The binder covers a patch of strands and neighbouring loops on its target, a Nocardioides protein containing the 3'-phosphoesterase domain of DNA ligase D. All structures and outcomes here are computed by a model, and real binding may differ.

Target sequence: MTSRFVLHDHRKPSPHFDLRLEEDGVLRSWAVPKGLPDDSAHDRLAVIVGDHDLDHVAYEDEHKTIADEGTWEEHDRDERRFVFSLHGRDGVRRYALIHTGGNQWLLHLTKEQPRSG

Starting binder, a 76-residue minibinder: QFSREEIAFIRDVAAALRDQGFSKSLIRRFLRAVLRNPDSPARQAIRSIARIAKDPRFSRSNLRSAILDRIDYLNQ

Predicted structure:
Amino acid sequence: MTSRFVLHDHRKPSPHFDLRLEEDGVLRSWAVPKGLPDDSAHDRLAVIVGDHDLDHVAYEDEHKTIADEGTWEEHDRDERRFVFSLHGRDGVRRYALIHTGGNQWLLHLTKEQPRSG
Amino acid sequence: QFSREEIAFIRDVAAALRDQGFSKSLIRRFLRAVLRNPDSPARQAIRSIARIAKDPRFSRSNLRSAILDRIDYLNQ
């Protein structure tokens, strides 16, 4: 339960988000151009990108801020599907990342949620 | 450049989207975005939409969102 996540909000040159999950001493990272999904009917594009050093978890500057942060927890994983929960500032939400081709994934808010909170 | 086989695949995806009731306008926007640059992101986008379109777990709303997200991504 000590695995950290951060959602970085990039403001320039155009708005987009990066979801970063601490695992194995690095930050596994996906660019999520339109942010995390708000409901389970509308998935979002996620593009896997290179790992980042752990010191990047708290990084901010003029064009990059922390939109959400906390810990994450794995529920299930294989080569095409990765189910996890984010324990963020406004509670817990469960997501799935589903590989669709190359570096492109879908980020899905699961219909069943562990709890609001 | 896209190969002849790749163009045929792109046409097949466009036809499948028409069969699912998507407008010519949306499909044209997607094809224009894909065909603008024959690069890795464009090839991944058409392949991803093809996979999503075939999978019954994804609703029409999810497929529409997937198309729009990729149009925007390819056009940035």
């Amino acid at each position: 339960m000590t695995s950290r996540f951060v959602l970085h909000d990039h403001r320039k040159p155009s708005p987009h988000f990066d979801l970063r999950l601490e695992e194995d001493g690095v930050l596994r990272s996906w660019a999520v151009p339109k942010g995390l999904p708000d409901d389970s009917a509308h998935d979002r594009l996620a593009v896997i990108v290179g790992d980042h050093d752990l010191d990047h978890v708290a990084y901010e500057d003029e064009h990059k801020t922390i939109a959400d942060e906390g810990t994450w927890e794995e529920h299930d994983r294989d080569e095409r599907r990765f189910v996890f929960s984010l324990h963020g500032r406004d509670g817990v939400r469960r997501y799935a990342l589903i590989h669709t081709g190359g570096n492109q994934w879908l980020l899905h808010l699961t219909k069943e949620q562990p709890r609001s909170g | 450049q896209f190969s002849r086989e790749e163009i045929a695949f792109i046409r097949d995806v466009a036809a499948a989207l028409r069969d699912q009731g998507f407008s010519k306008s949306l499909i044209r926007r997607f094809l224009r975005a894909v065909l603008r640059n024959p690069d890795s992101p464009a090839r991944q986008a058409i392949r991803s939409i093809a996979r999503i379109a075939k999978d019954p777990r994804f609703s029409r709303s999810n497929l529409r969102s997937a198309i729009l997200d990729r149009i925007d991504y390819l056009n940035q």

The binder meets the target mainly through helices 3 and 4 and the loop between them. Each variant carries substitutions in the binder and is compared with the reference, the best design so far.

## Positions 48 and 58

How does serine 48 to glutamate, with phenylalanine 58 to tyrosine, rank in predicted binding? Far below the reference, with no reliable placement on the target. In the reference, Ser48 in helix 3 hydrogen-bonds to target Thr100, and Phe58 in the loop rests on target Ile98 and Leu106. A longer, charged side chain may crowd the first site, or a hydroxyl may suit the greasy second site poorly.

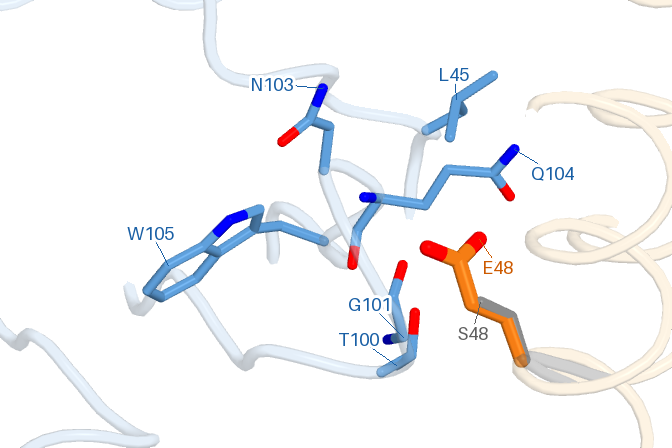
Serine 48 to glutamate, overlaid on the reference pose near target Thr100 and Gln104, with the old side chain gray, the new orange and target residues blue. These views use one predicted model apiece and draw its polar contacts as dashes; the text goes by what most predictions agree on, which may be fewer bonds.

## Positions 58 and 73

With phenylalanine 58 to leucine and tyrosine 73 to histidine, does the binder hold on any differently? Yes, it is predicted to lose much of its hold, and its pose becomes uncertain. Tyr73 in helix 4 normally lies against target Leu45 and Val47. Both replacements are smaller, so either may leave hydrophobic surface uncovered.

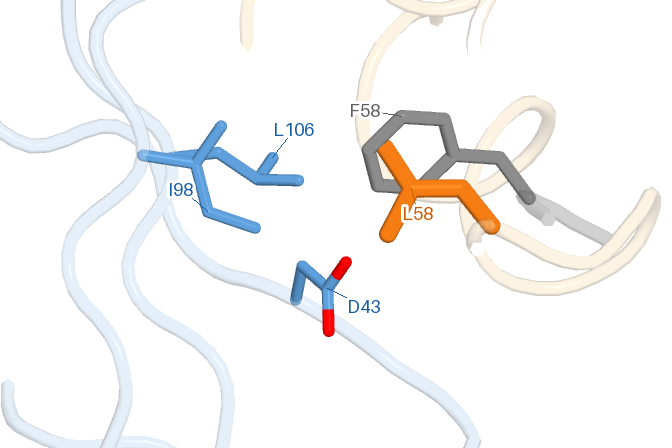
Phenylalanine 58 to leucine, beside target Ile98 and Leu106.

## Positions 69 and 70

Does aspartate 69 to serine, with arginine 70 to asparagine, help or hurt? It hurts badly in the model, which finds no convincing pose. In helix 4, Asp69 forms a salt bridge with target Lys34 and hydrogen-bonds to the backbone of Leu45, while Arg70 hydrogen-bonds to target Gln104. Shorter, neutral side chains probably cannot maintain this network.

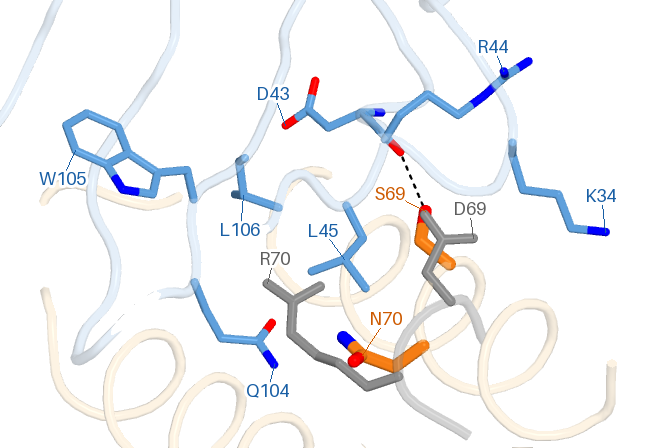
Aspartate 69 to serine and arginine 70 to asparagine, near target Lys34, Leu45 and Gln104.

## Positions 48 and 73

What happens to affinity with serine 48 to isoleucine and tyrosine 73 to histidine? Predicted affinity falls sharply, and no dependable pose emerges. Isoleucine has no hydroxyl to offer target Thr100. His73 appears in another poor variant, but its own share remains unknown.

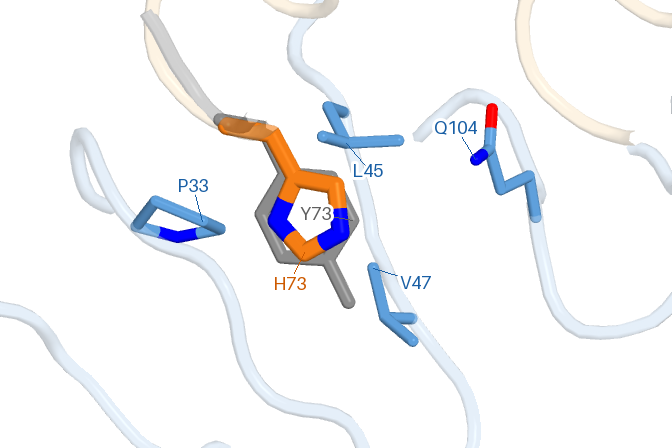
Tyrosine 73 to histidine, overlaid on the reference pose beside target Leu45 and Val47.

## Positions 48 and 62

What does serine 48 to alanine, with asparagine 62 to tyrosine, do to affinity? It greatly reduces predicted affinity, leaving the placement unresolved. Asn62 in helix 4 hydrogen-bonds to target Asp43 and the backbone of His42. A bulky ring may not fit against that loop, and Ala48 also gives up a hydroxyl.

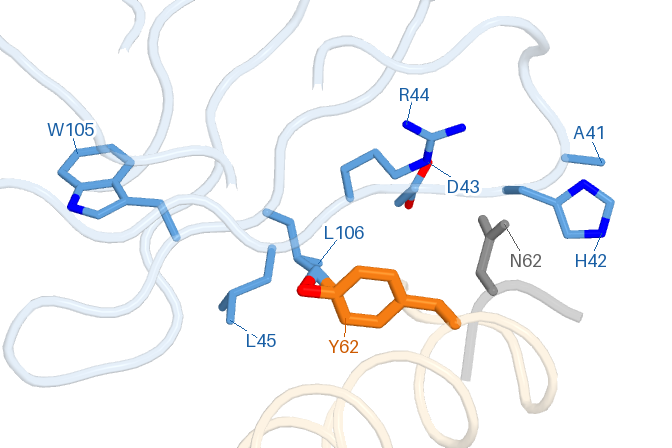
Asparagine 62 to tyrosine, beside target Ala41, His42 and Asp43.

## Positions 44 and 51

Would glutamine 44 to glutamate, with arginine 51 to phenylalanine, make the binder better? Probably, yes: predicted binding improves, and this variant becomes the reference. Both positions lie in helix 3. Glu44 keeps the hydrogen bond to the backbone of target Asn103 and now packs against that residue too. Arg51 sits close to the like-charged target Arg80, whereas Phe51 lies against Arg80 and Thr100. Relieving that repulsion plausibly outweighs a lost hydrogen bond to the backbone of target His99, though Glu44 may contribute.

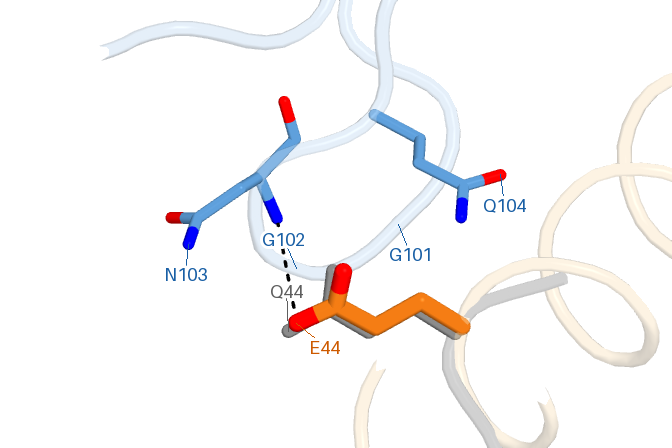
Glutamine 44 to glutamate, beside target Gly101, Gly102, Asn103 and Gln104.

## Positions 41 and 47

Where does proline 41 to alanine, with arginine 47 to glutamine, rank? Below the reference in predicted binding. In helix 3, Ala41 preserves the backbone hydrogen bond to target Gln104, and Gln47, like the arginine, only grazes the target around Thr100. Farther away, binder Asn62 loses hydrogen bonds to target Ser40 and Asp43. Proline's rigidity may help position the binder, but the local contacts do not explain the decline.

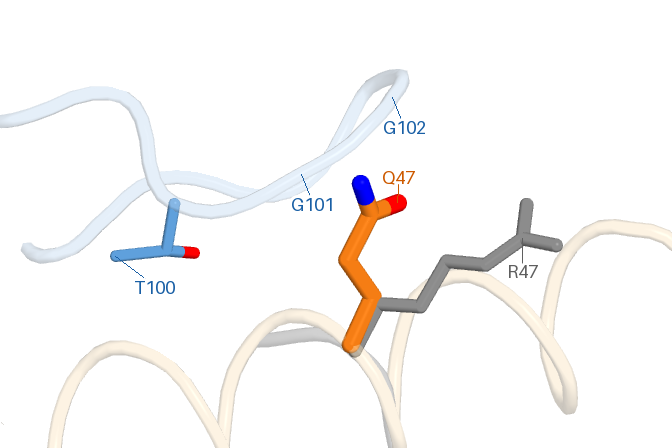
Arginine 47 to glutamine, near target Thr100, Gly101 and Gly102.

## Positions 51 and 70

If we swap in phenylalanine 51 to tryptophan and arginine 70 to threonine, does the hold change? Yes, the modelled hold is far weaker, with no settled pose. Tryptophan may be too large beside target Arg80. Threonine is probably too short to replace Arg70, which here rests on target Leu45 and hydrogen-bonds to Gln104 and the backbone of Trp105.

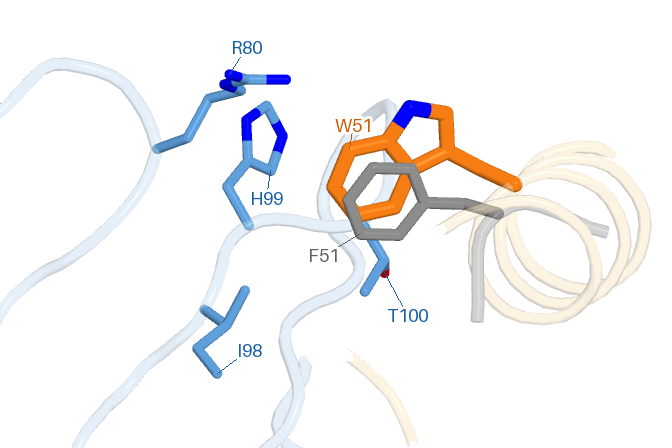
Phenylalanine 51 to tryptophan, beside target Arg80 and Thr100.

## Positions 44 and 73

Does glutamate 44 to phenylalanine, with tyrosine 73 to arginine, help or hurt? It is predicted to hurt severely, and the binder cannot be placed reliably. Phenylalanine's ring cannot reproduce the hydrogen bond to target Asn103, and arginine brings charge to the hydrophobic target residues Leu45 and Val47. Either could be responsible.

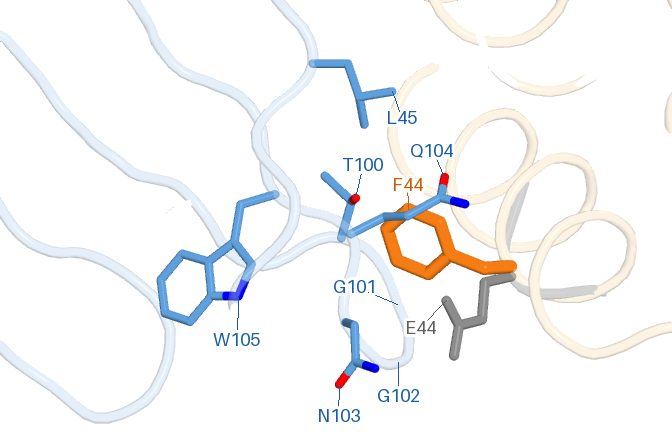
Glutamate 44 to phenylalanine, overlaid on the reference pose near target Gly102, Asn103 and Gln104.

## Positions 16 and 47

What happens to affinity when alanine 16 to leucine and arginine 47 to glutamine are introduced? Computed affinity rises, making this the new reference. Gln47 now settles against target Gly101. Position 16 in helix 1 has no lasting target contact either way, so leucine might act by firming up the fold. Gln47 also appears in the weaker Ala41 variant, so its partner substitution seems to matter.

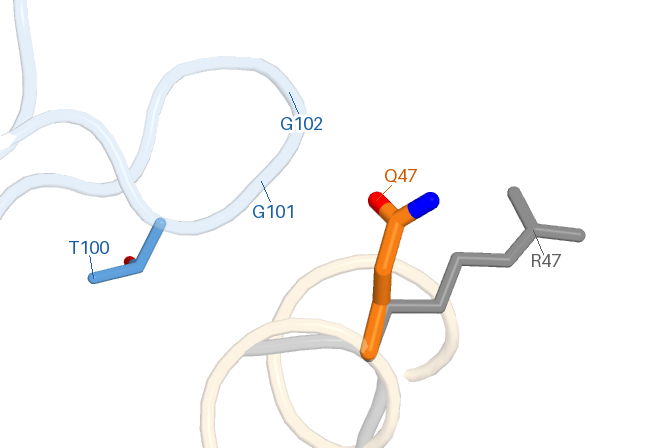
Arginine 47 to glutamine, beside target Thr100, Gly101 and Gly102.

## Positions 44 and 65

What does glutamate 44 to aspartate, with serine 65 to proline, do to affinity? It leaves predicted affinity about the same, and the reference stays. Asp44 still reaches the backbone of target Asn103. In helix 4, Pro65 gives up serine's hydrogen bonds to target Arg44 and the backbone of Asp43, and binder Asn62 loses its bonds to target Ala41. These bonds may be dispensable, unless Asp44 compensates.

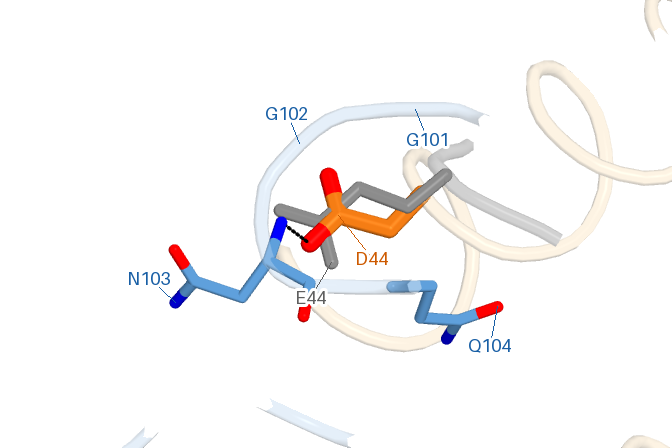
Glutamate 44 to aspartate, beside target Gly101, Gly102, Asn103 and Gln104.

## Positions 48 and 76

Would serine 48 to alanine, with glutamine 76 to methionine, improve the binder? Probably not; the prediction is worse. Ala48 loses the hydrogen bond to target Thr100, and binder Glu44 and Gln47 no longer pack against target Gly101. Met76, at the chain's end, loses only glancing contact with target Ser14 and Pro33, so the missing hydroxyl is the likelier cause.

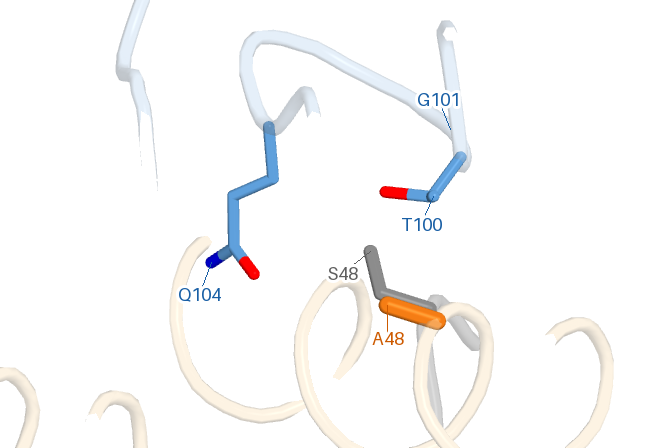
Serine 48 to alanine, near target Thr100, Gly101 and Gln104.

## Positions 62 and 69

How should asparagine 62 to histidine, with aspartate 69 to serine, be ranked? Far below the reference in the model, without a trustworthy pose. Histidine may disturb Asn62's hydrogen bonds to the backbone of target Ser40 and Ala41. Serine cannot form Asp69's salt bridges, here with target Lys34 and Arg44.

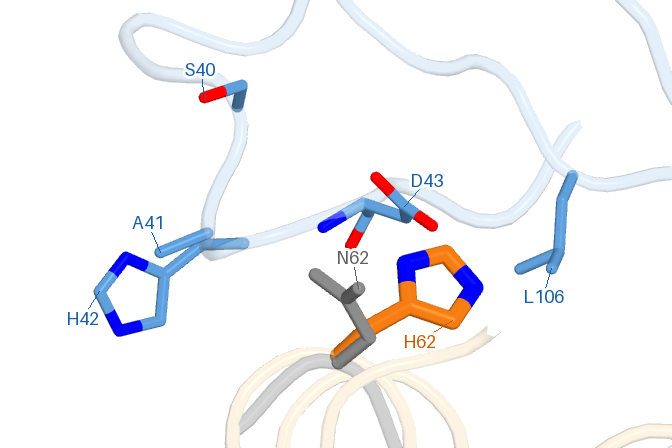
Asparagine 62 to histidine, overlaid on the reference pose beside target Ser40, Ala41 and Asp43.

## Positions 61 and 65

With serine 61 to alanine and serine 65 to tryptophan, does the binder hold on differently? Yes, it is expected to hold less well. In helix 4, Ala61 loses contact with target Ala41, and Trp65 still touches target His42 but drops serine's hydrogen bonds. The Pro65 variant loses those bonds without a net cost, so tryptophan's bulk or the change at 61 seems more likely to be responsible.

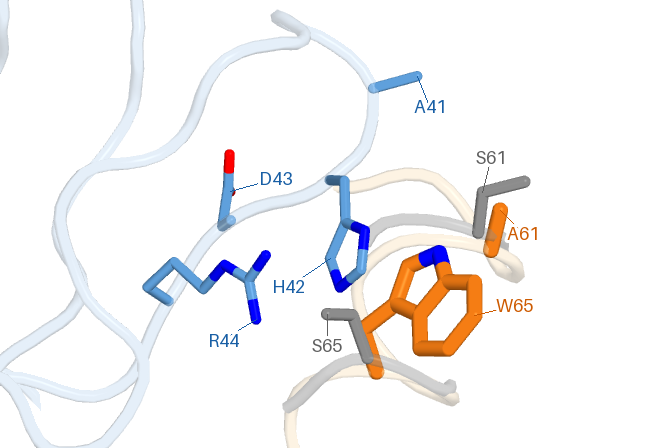
Serine 65 to tryptophan and serine 61 to alanine, near target Ala41, His42 and Asp43.

## Positions 70 and 76

Does arginine 70 to leucine, with glutamine 76 to alanine, help or hurt? It hurts greatly in the prediction, and no clear pose remains. Leucine could pack against target Leu45, but its side chain cannot hydrogen-bond to Gln104 or Trp105. Since Gln76 only brushes the target, suspicion falls mainly on position 70.

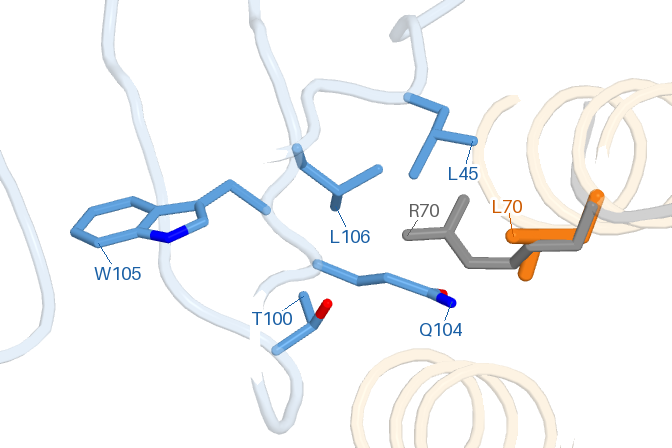
Arginine 70 to leucine, overlaid on the reference pose near target Leu45, Gln104 and Trp105.

## Positions 61 and 62

What happens to affinity with serine 61 to glutamate and asparagine 62 to glutamine? Predicted affinity rises, and both substitutions are kept. Gln62 trades bonds to the backbone of target Ser40 and Ala41 for a hydrogen bond to Asp43, while Glu61 only skims target Ala41 and His42. The longer amide may suit Asp43 better. However, binder Asp69 loses its salt bridge to target Arg44, and Arg70 its bond to target Trp105, so the contacts do not fully explain the gain.

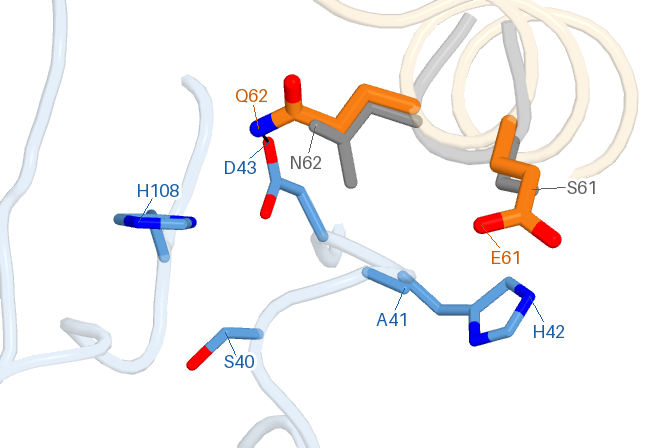
Asparagine 62 to glutamine and serine 61 to glutamate, near target Ala41, His42 and Asp43.

## What the target wants

The best design carries Leu16, Glu44, Gln47, Phe51, Glu61 and Gln62. It is predicted to bind far better than the starting binder, with a confidently modelled interface.

Final sequence: QFSREEIAFIRDVAALLRDQGFSKSLIRRFLRAVLRNPDSPAREAIQSIAFIAKDPRFSREQLRSAILDRIDYLNQ

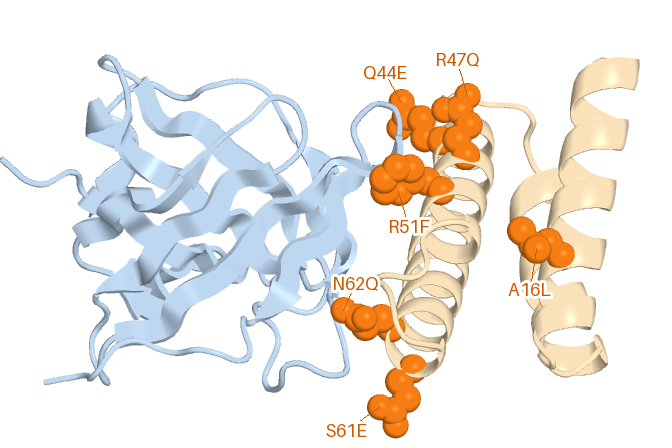
The final complex, with the target pale blue, the binder pale orange and side chains that differ from the start as orange spheres.

Because substitutions come in pairs, individual preferences are inferences. Along helix 3, the predictions favor Pro41, an acidic residue at 44 reaching target Asn103, a small hydroxyl at 48 for target Thr100, and phenylalanine at 51 beside target Arg80. They favor hydrophobic cover from Ile52, Phe58 and Tyr73 over target Leu106, Ile98, Leu45 and Val47. Along helix 4, they favor an amide at 62 for target Asp43, aspartates at 69 and 72 for target Lys34, and arginine at 70 for target Gln104.

The predictions argue against positive charge near target Arg80, rings at 44 or 62, tryptophan at 51 or 65, and replacing Ser48, Phe58, Asp69, Arg70 or Tyr73.